# Minibinder substitutions against a Streptococcus MarR family regulator

The target was a MarR family transcriptional regulator from Streptococcus.

Target sequence: MEHEHIGVLIKMASLEFDRQSNNLLISENLTASQFKILKYLTLHPQASVRQIDLELFFGMTNPTVTGIIQNLEKKELITRQNHPVDRRSKVILLTEKAMTMHDKILETSNLIEAGFTNKLNPEEIALLRPLLIKLLKTQHEKVNKGGLNASQ

Starting binder: MSEELRRKIRKKFIFYLYNGMSIDEILEELKKIATEEQAFEVMLEHLEATAGKSKYLREKREELLRAIEESR

A model of the two together, with the target as the first chain:
Amino acid sequence: MEHEHIGVLIKMASLEFDRQSNNLLISENLTASQFKILKYLTLHPQASVRQIDLELFFGMTNPTVTGIIQNLEKKELITRQNHPVDRRSKVILLTEKAMTMHDKILETSNLIEAGFTNKLNPEEIALLRPLLIKLLKTQHEKVNKGGLNASQ
Amino acid sequence: MSEELRRKIRKKFIFYLYNGMSIDEILEELKKIATEEQAFEVMLEHLEATAGKSKYLREKREELLRAIEESR
């Protein structure tokens, strides 16, 4: 019987989630990373999301997010515009094409989740969710705050 | 409420929405850093600005309005 560390098991589960996500997203011509950013944008008012907001939310570097954004622009799913008040800021907008996909994006997200968790019953999912969120809170908050105590 | 707290509530609310949490679950978490009324205010501001975008957000707005009514 093999026993893996919880962190290794989470990493293995994350890789399997990405594999299943990418398989479901082939017909949409999207990668899992592109889909995550599109989903995030559907949850915000138009023109309210900057690239730095994506970097902070997903814990991604500027070059990584830039690459994803460029691919989404090439697919005509987003555009970038100067902020109407602060011209130094760029905001990310969903195109009309992407806006017709809001319900499809969220339905696809539900299908990906259901396919990934289908081996778990509702009680197991209810137990797992708060435990995973607990593990993420401190790490996610430190990344978002830009190394608050680490820089001292 | 301070603008810093408002931004913190909104940021956490978005995180929980992205992860598919129910309004009751979200409220339980937000009450750790804010009053119930402060959490309701920020959640409602966001959902009123976005509910027209998708069925998911419309359903979350309805769920929030029920929770607000039940708190009275």

All structures and effects were derived from computed predictions, not from measurements.

## K11R, I14K and F15Y

Given K11R, I14K and F15Y, predicted binding dropped sharply. The variant could not be placed reliably. In the binder's first helix, Ile14 had rested against target Tyr40 and His44, and Phe15 against target Phe57 and His140. Added charge and polarity may have suited these aromatic surfaces poorly.

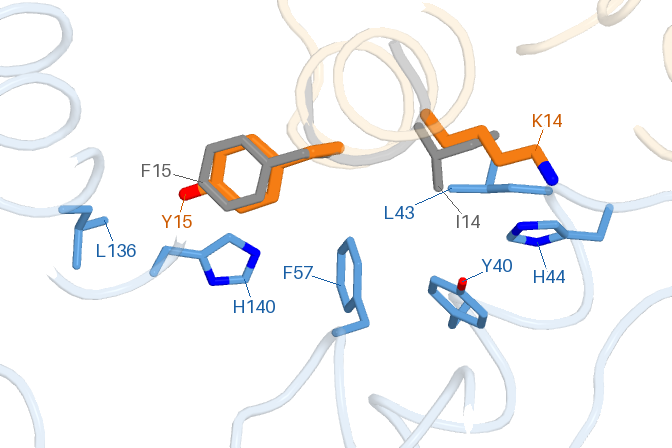
I14K and F15Y overlaid on the earlier pose, with old side chains gray, new ones orange and target residues, including Tyr40, His44 and Phe57, blue. Throughout, dashed lines are the polar contacts of just the one model drawn; a bond that most other predictions lack is treated as absent in the text.

## Y18P, K53T and S54L

With Y18P, K53T and S54L in place, modelled engagement was far worse than for the running best. No clear binding mode emerged. Binder Tyr18 had nestled among target Lys39, Tyr40, Leu43, Phe57 and Phe58. Proline removed that ring and probably distorted the helix, though the other substitutions may also have hurt.

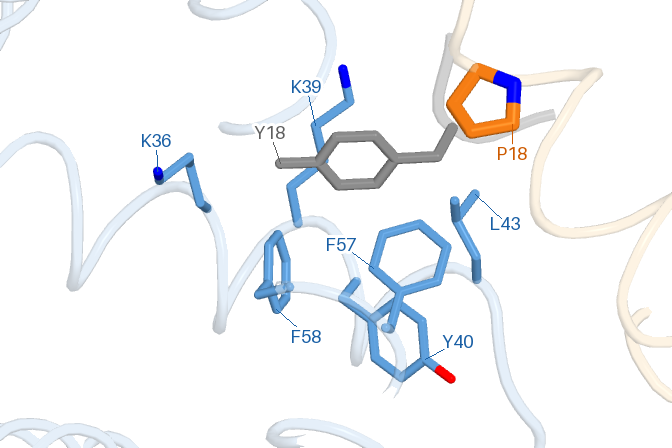
Y18P overlaid on the earlier pose, with target Lys39, Tyr40, Leu43, Phe57 and Phe58.

## R7E, H46W and S54A

The R7E, H46W and S54A variant was predicted to bind far less strongly than the running best. Its placement was uncertain. Binder His46 had hydrogen-bonded to the backbone of target Leu43, where tryptophan may have been too bulky.

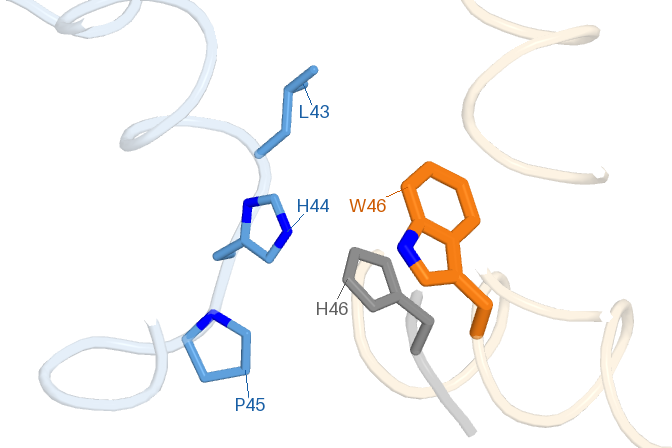
H46W overlaid on the earlier pose, with target Leu43, His44 and Pro45.

## Y16F and T50I

Given Y16F and T50I, predicted binding rose, and both were carried forward. Binder Ile50 kept threonine's contacts with target His44 and Pro45 and also reached Leu43, while Phe16 gave up a glancing contact with target Ile133. Elsewhere, binder Ser54 settled against target His102, and binder Ile14, Asn19 and Met21 lost contacts. Neither substitution could be credited alone.

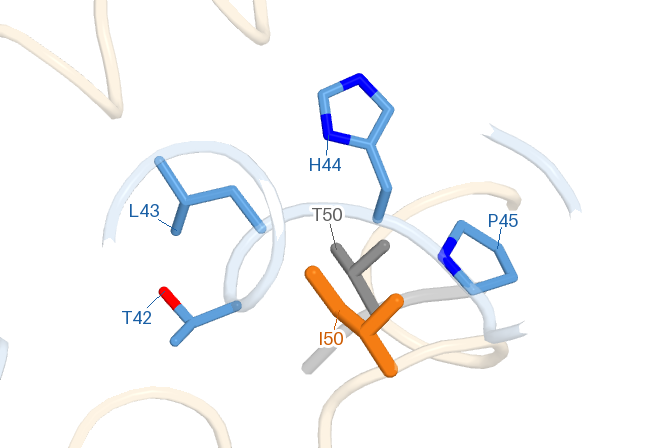
T50I with target Leu43, His44 and Pro45.

## K53T and Y56L

With K53T and Y56L in place, computed engagement was far worse than for the running best. No dependable complex was obtained. Binder Lys53 had hydrogen-bonded to the backbone of target His44, and Tyr56 had lain against target Leu106. The shorter replacements may have lacked the reach.

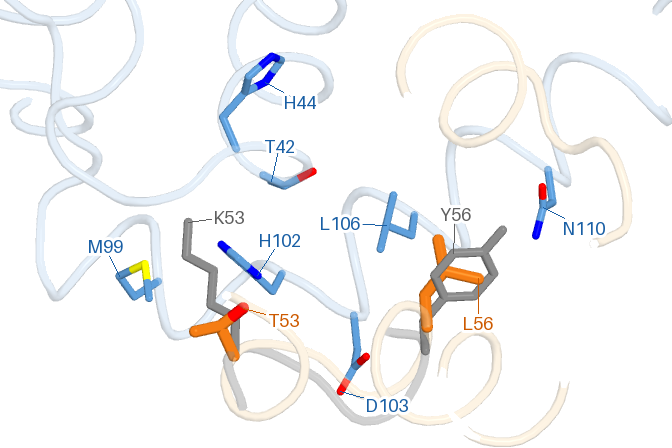
K53T and Y56L overlaid on the earlier pose, with target His44, His102 and Leu106.

## K12R, H46Y and K53R

The K12R, H46Y and K53R variant was expected to bind far less strongly than the running best. Its position was unresolved. The original residues had hydrogen-bonded to the target backbone at Lys145, Leu43 and His44, respectively. Both positive charges were kept, so side-chain shape probably mattered.

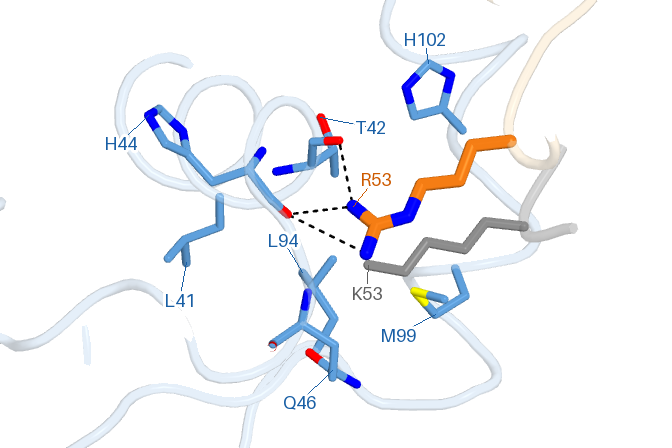
K53R with target Leu41, Thr42, His44 and His102.

## K11R, I50V and K55M

Given K11R, I50V and K55M, predicted binding dropped. Binder Arg11 made no lasting contact, and Met55 kept the main-chain hydrogen bond to target Asp103. Val50 no longer reached target Leu43, but losing a positive charge near Asp103 was also a plausible cause.

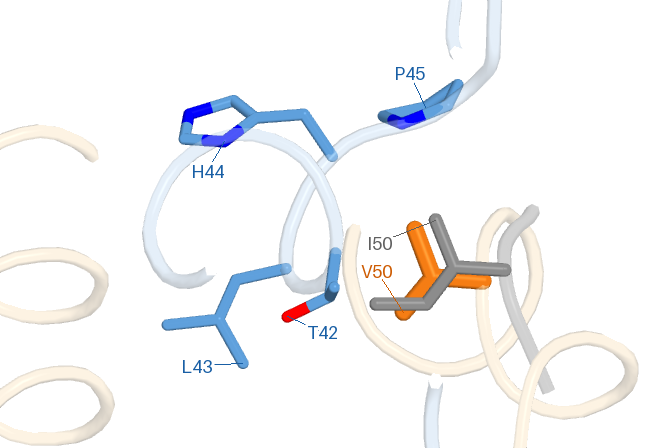
I50V with target Leu43, His44 and Pro45.

## K12N, I50L and S54Y

With K12N, I50L and S54Y in place, modelled engagement was far worse than for the running best. Binder Leu50 kept isoleucine's partners, while Asn12 lost the bond to target Lys145. Tyr54 pressed against target Thr42, Met99 and His102, but the binder shifted and its Lys53 let go of target His44 and His102, suggesting crowding.

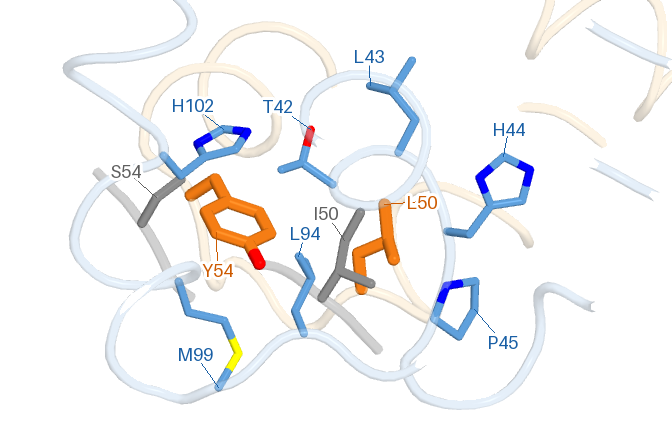
I50L and S54Y with target Thr42, Leu43, Met99 and His102.

## I14L

The I14L variant was predicted to bind about as strongly as the running best and was not kept. Leucine, similar in size and hydrophobicity, still met target His44. A new hydrogen bond from binder Tyr18 to the backbone of target Lys36 brought no evident benefit.

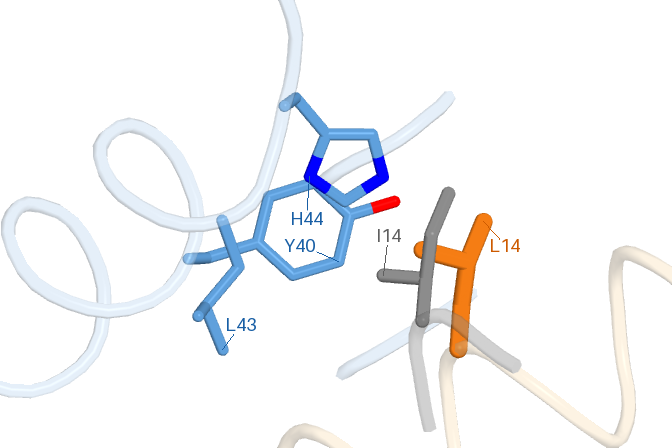
I14L with target Tyr40, Leu43 and His44.

## E36K, I50T and S54A

Given E36K, I50T and S54A, predicted binding rose, and all three were carried forward. Binder Lys36 had no stable partner, Thr50 gave up target Leu43, and Ala54 only grazed target His102, Asp103 and Leu106. The binder shifted, bringing its Ile14 onto target Tyr40 and Met21 onto target Ile133, but also its Lys32 near the like-charged target Lys137. The repositioning may have explained the gain, and threonine's return suggested that Ile50 had been dispensable.

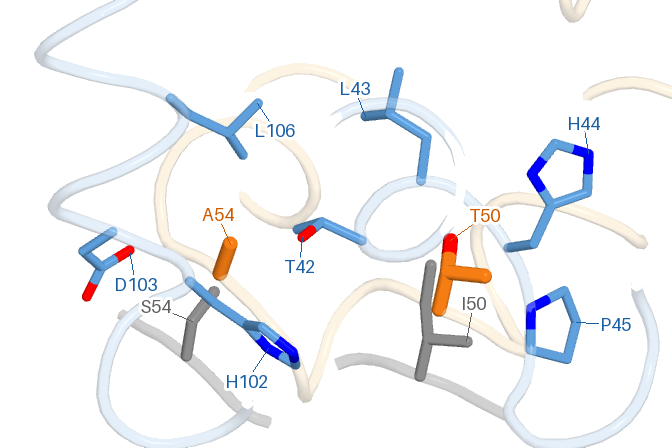
I50T and S54A with target His44, Pro45 and His102.

## L17G, M21L and Y56E

With L17G, M21L and Y56E in place, computed engagement was far worse than for the running best. No trustworthy arrangement emerged. Binder Leu17 and Tyr56 had both covered target Leu43, and Met21 had met target Ile133. Glycine and glutamate probably stripped away hydrophobic cover.

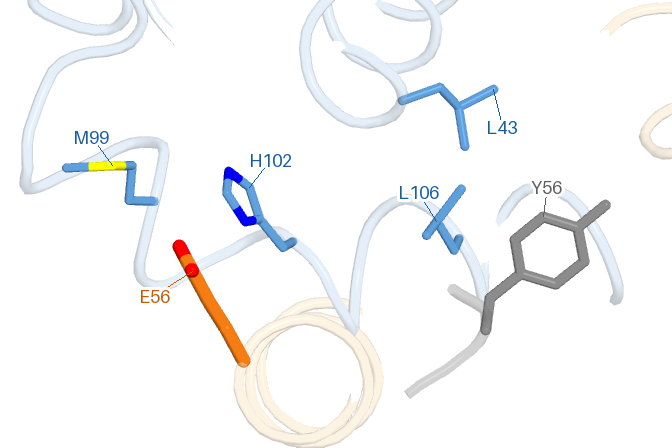
Y56E overlaid on the earlier pose, with target Leu43 and Leu106.

## G52N

The G52N variant was predicted to bind far less strongly than the running best. It could not be positioned with confidence. Binder Gly52 had no persistent target partner, so contacts did not explain this step. The end of the third helix may have needed glycine's small size or backbone freedom.

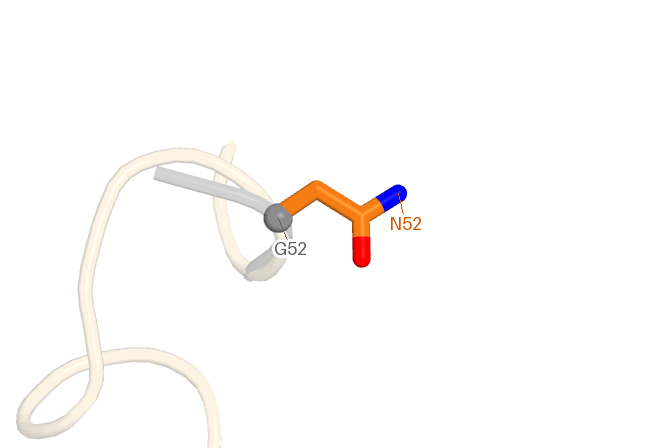
G52N overlaid on the earlier pose, with no target residue near enough to draw.

## A54N and Y56H

Given A54N and Y56H, predicted binding dropped. Binder Asn54 gained hydrogen bonds to target His102 and the Thr42 backbone, while binder Lys53 lost its own bond to Thr42. His56 fell short of target Leu43, and Met21 left target Ile133. The new polar contacts apparently did not repay these losses.

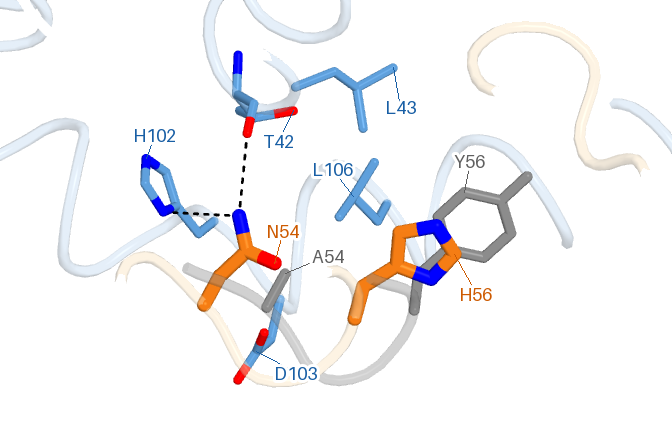
A54N and Y56H with target Thr42, Leu43, His102 and Leu106.

## A54Y

With A54Y in place, modelled engagement was far worse than for the running best. The ring lay against target His102, but the binder moved and its Lys53 lost hydrogen bonds to the target backbone at Leu41 and Thr42. This step isolated the tyrosine, supporting the inference that bulk here dislodged the neighboring lysine.

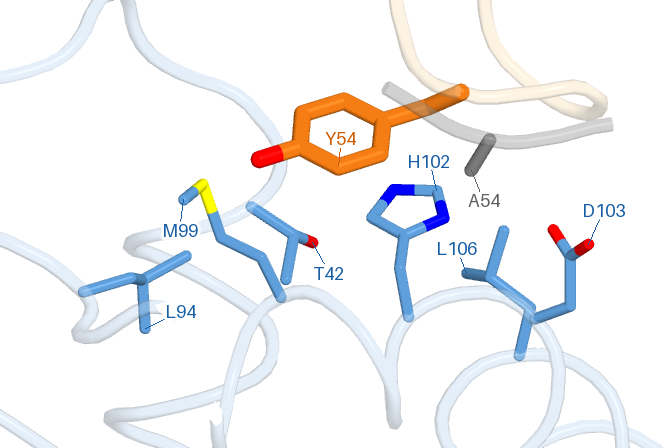
A54Y with target Thr42, Met99 and His102.

## K12E

The K12E variant was predicted to bind more strongly than the running best and was carried forward. Binder Lys12 had formed a salt bridge with target Glu141, whereas Glu12 paired with target Lys137. Binder Lys32 also no longer sat close to Lys137, so attraction probably replaced repulsion there.

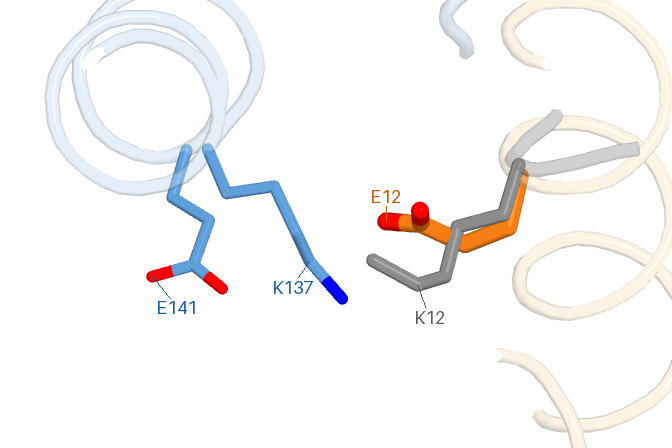
K12E with target Lys137 and Glu141.

## F15V, H46D and Y56E

Given F15V, H46D and Y56E, predicted binding dropped steeply. The binding mode was left in doubt. Binder Phe15 had contacted target Phe57 and Leu136, which valine may have been too short to span. The two acids also replaced partners of target Leu43, probably a poor neighbor for charge.

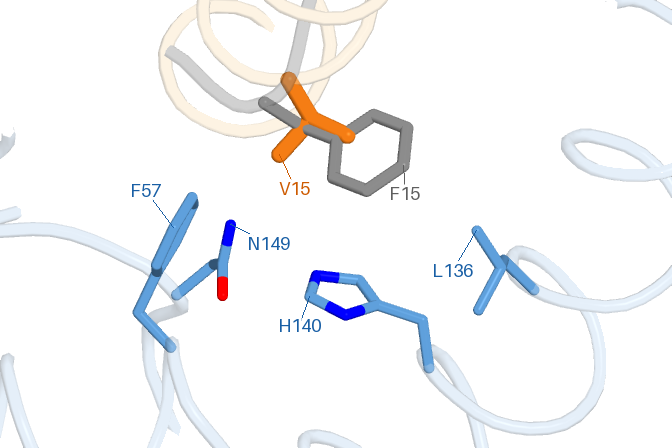
F15V overlaid on the earlier pose, with target Phe57 and Leu136.

## I14M, F15I and K53S

With I14M, F15I and K53S in place, computed engagement was far worse than for the running best. Binder Met14 gained target Leu43 and Phe57, but Ile15 lost target Leu136, and Ser53 made none of lysine's hydrogen bonds. The binder shifted and lost its Glu12 salt bridge. Methionine's wider reach apparently could not compensate.

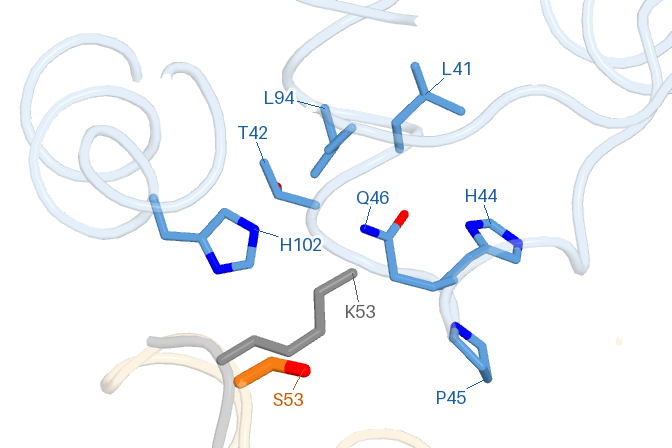
K53S with target Leu41, Thr42, His44 and His102.

## K12E, Y16F, E36K and S54A together

The best design overall carried K12E, Y16F, E36K and S54A, and was predicted to bind far better than the start.

Final binder: MSEELRRKIRKEFIFFLYNGMSIDEILEELKKIATKEQAFEVMLEHLEATAGKAKYLREKREELLRAIEESR

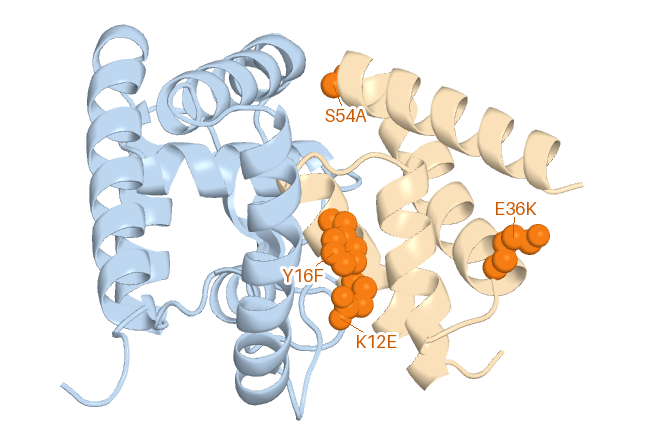
The final complex, with the target pale blue, the binder pale orange and side chains that differ from the start as orange spheres.

The predictions favored hydrophobic cover over target Tyr40, Leu43, Phe57 and Leu106, supplied by aromatic binder residues Phe15, Tyr18 and Tyr56, by Leu17 and Leu57, and by isoleucine or leucine at position 14. They also favored binder His46 and Lys53 for hydrogen bonds to the target backbone from Leu41 to His44, although these two and the aromatic positions were changed only in combinations.

Single substitutions gave firmer evidence, favoring an acid at binder position 12 facing target Lys137, glycine at 52, and alanine over a bulky ring at 54. The predictions argued against adding charge to the hydrophobic patch, and against gaining contacts at the cost of binder Lys53's hydrogen bonds.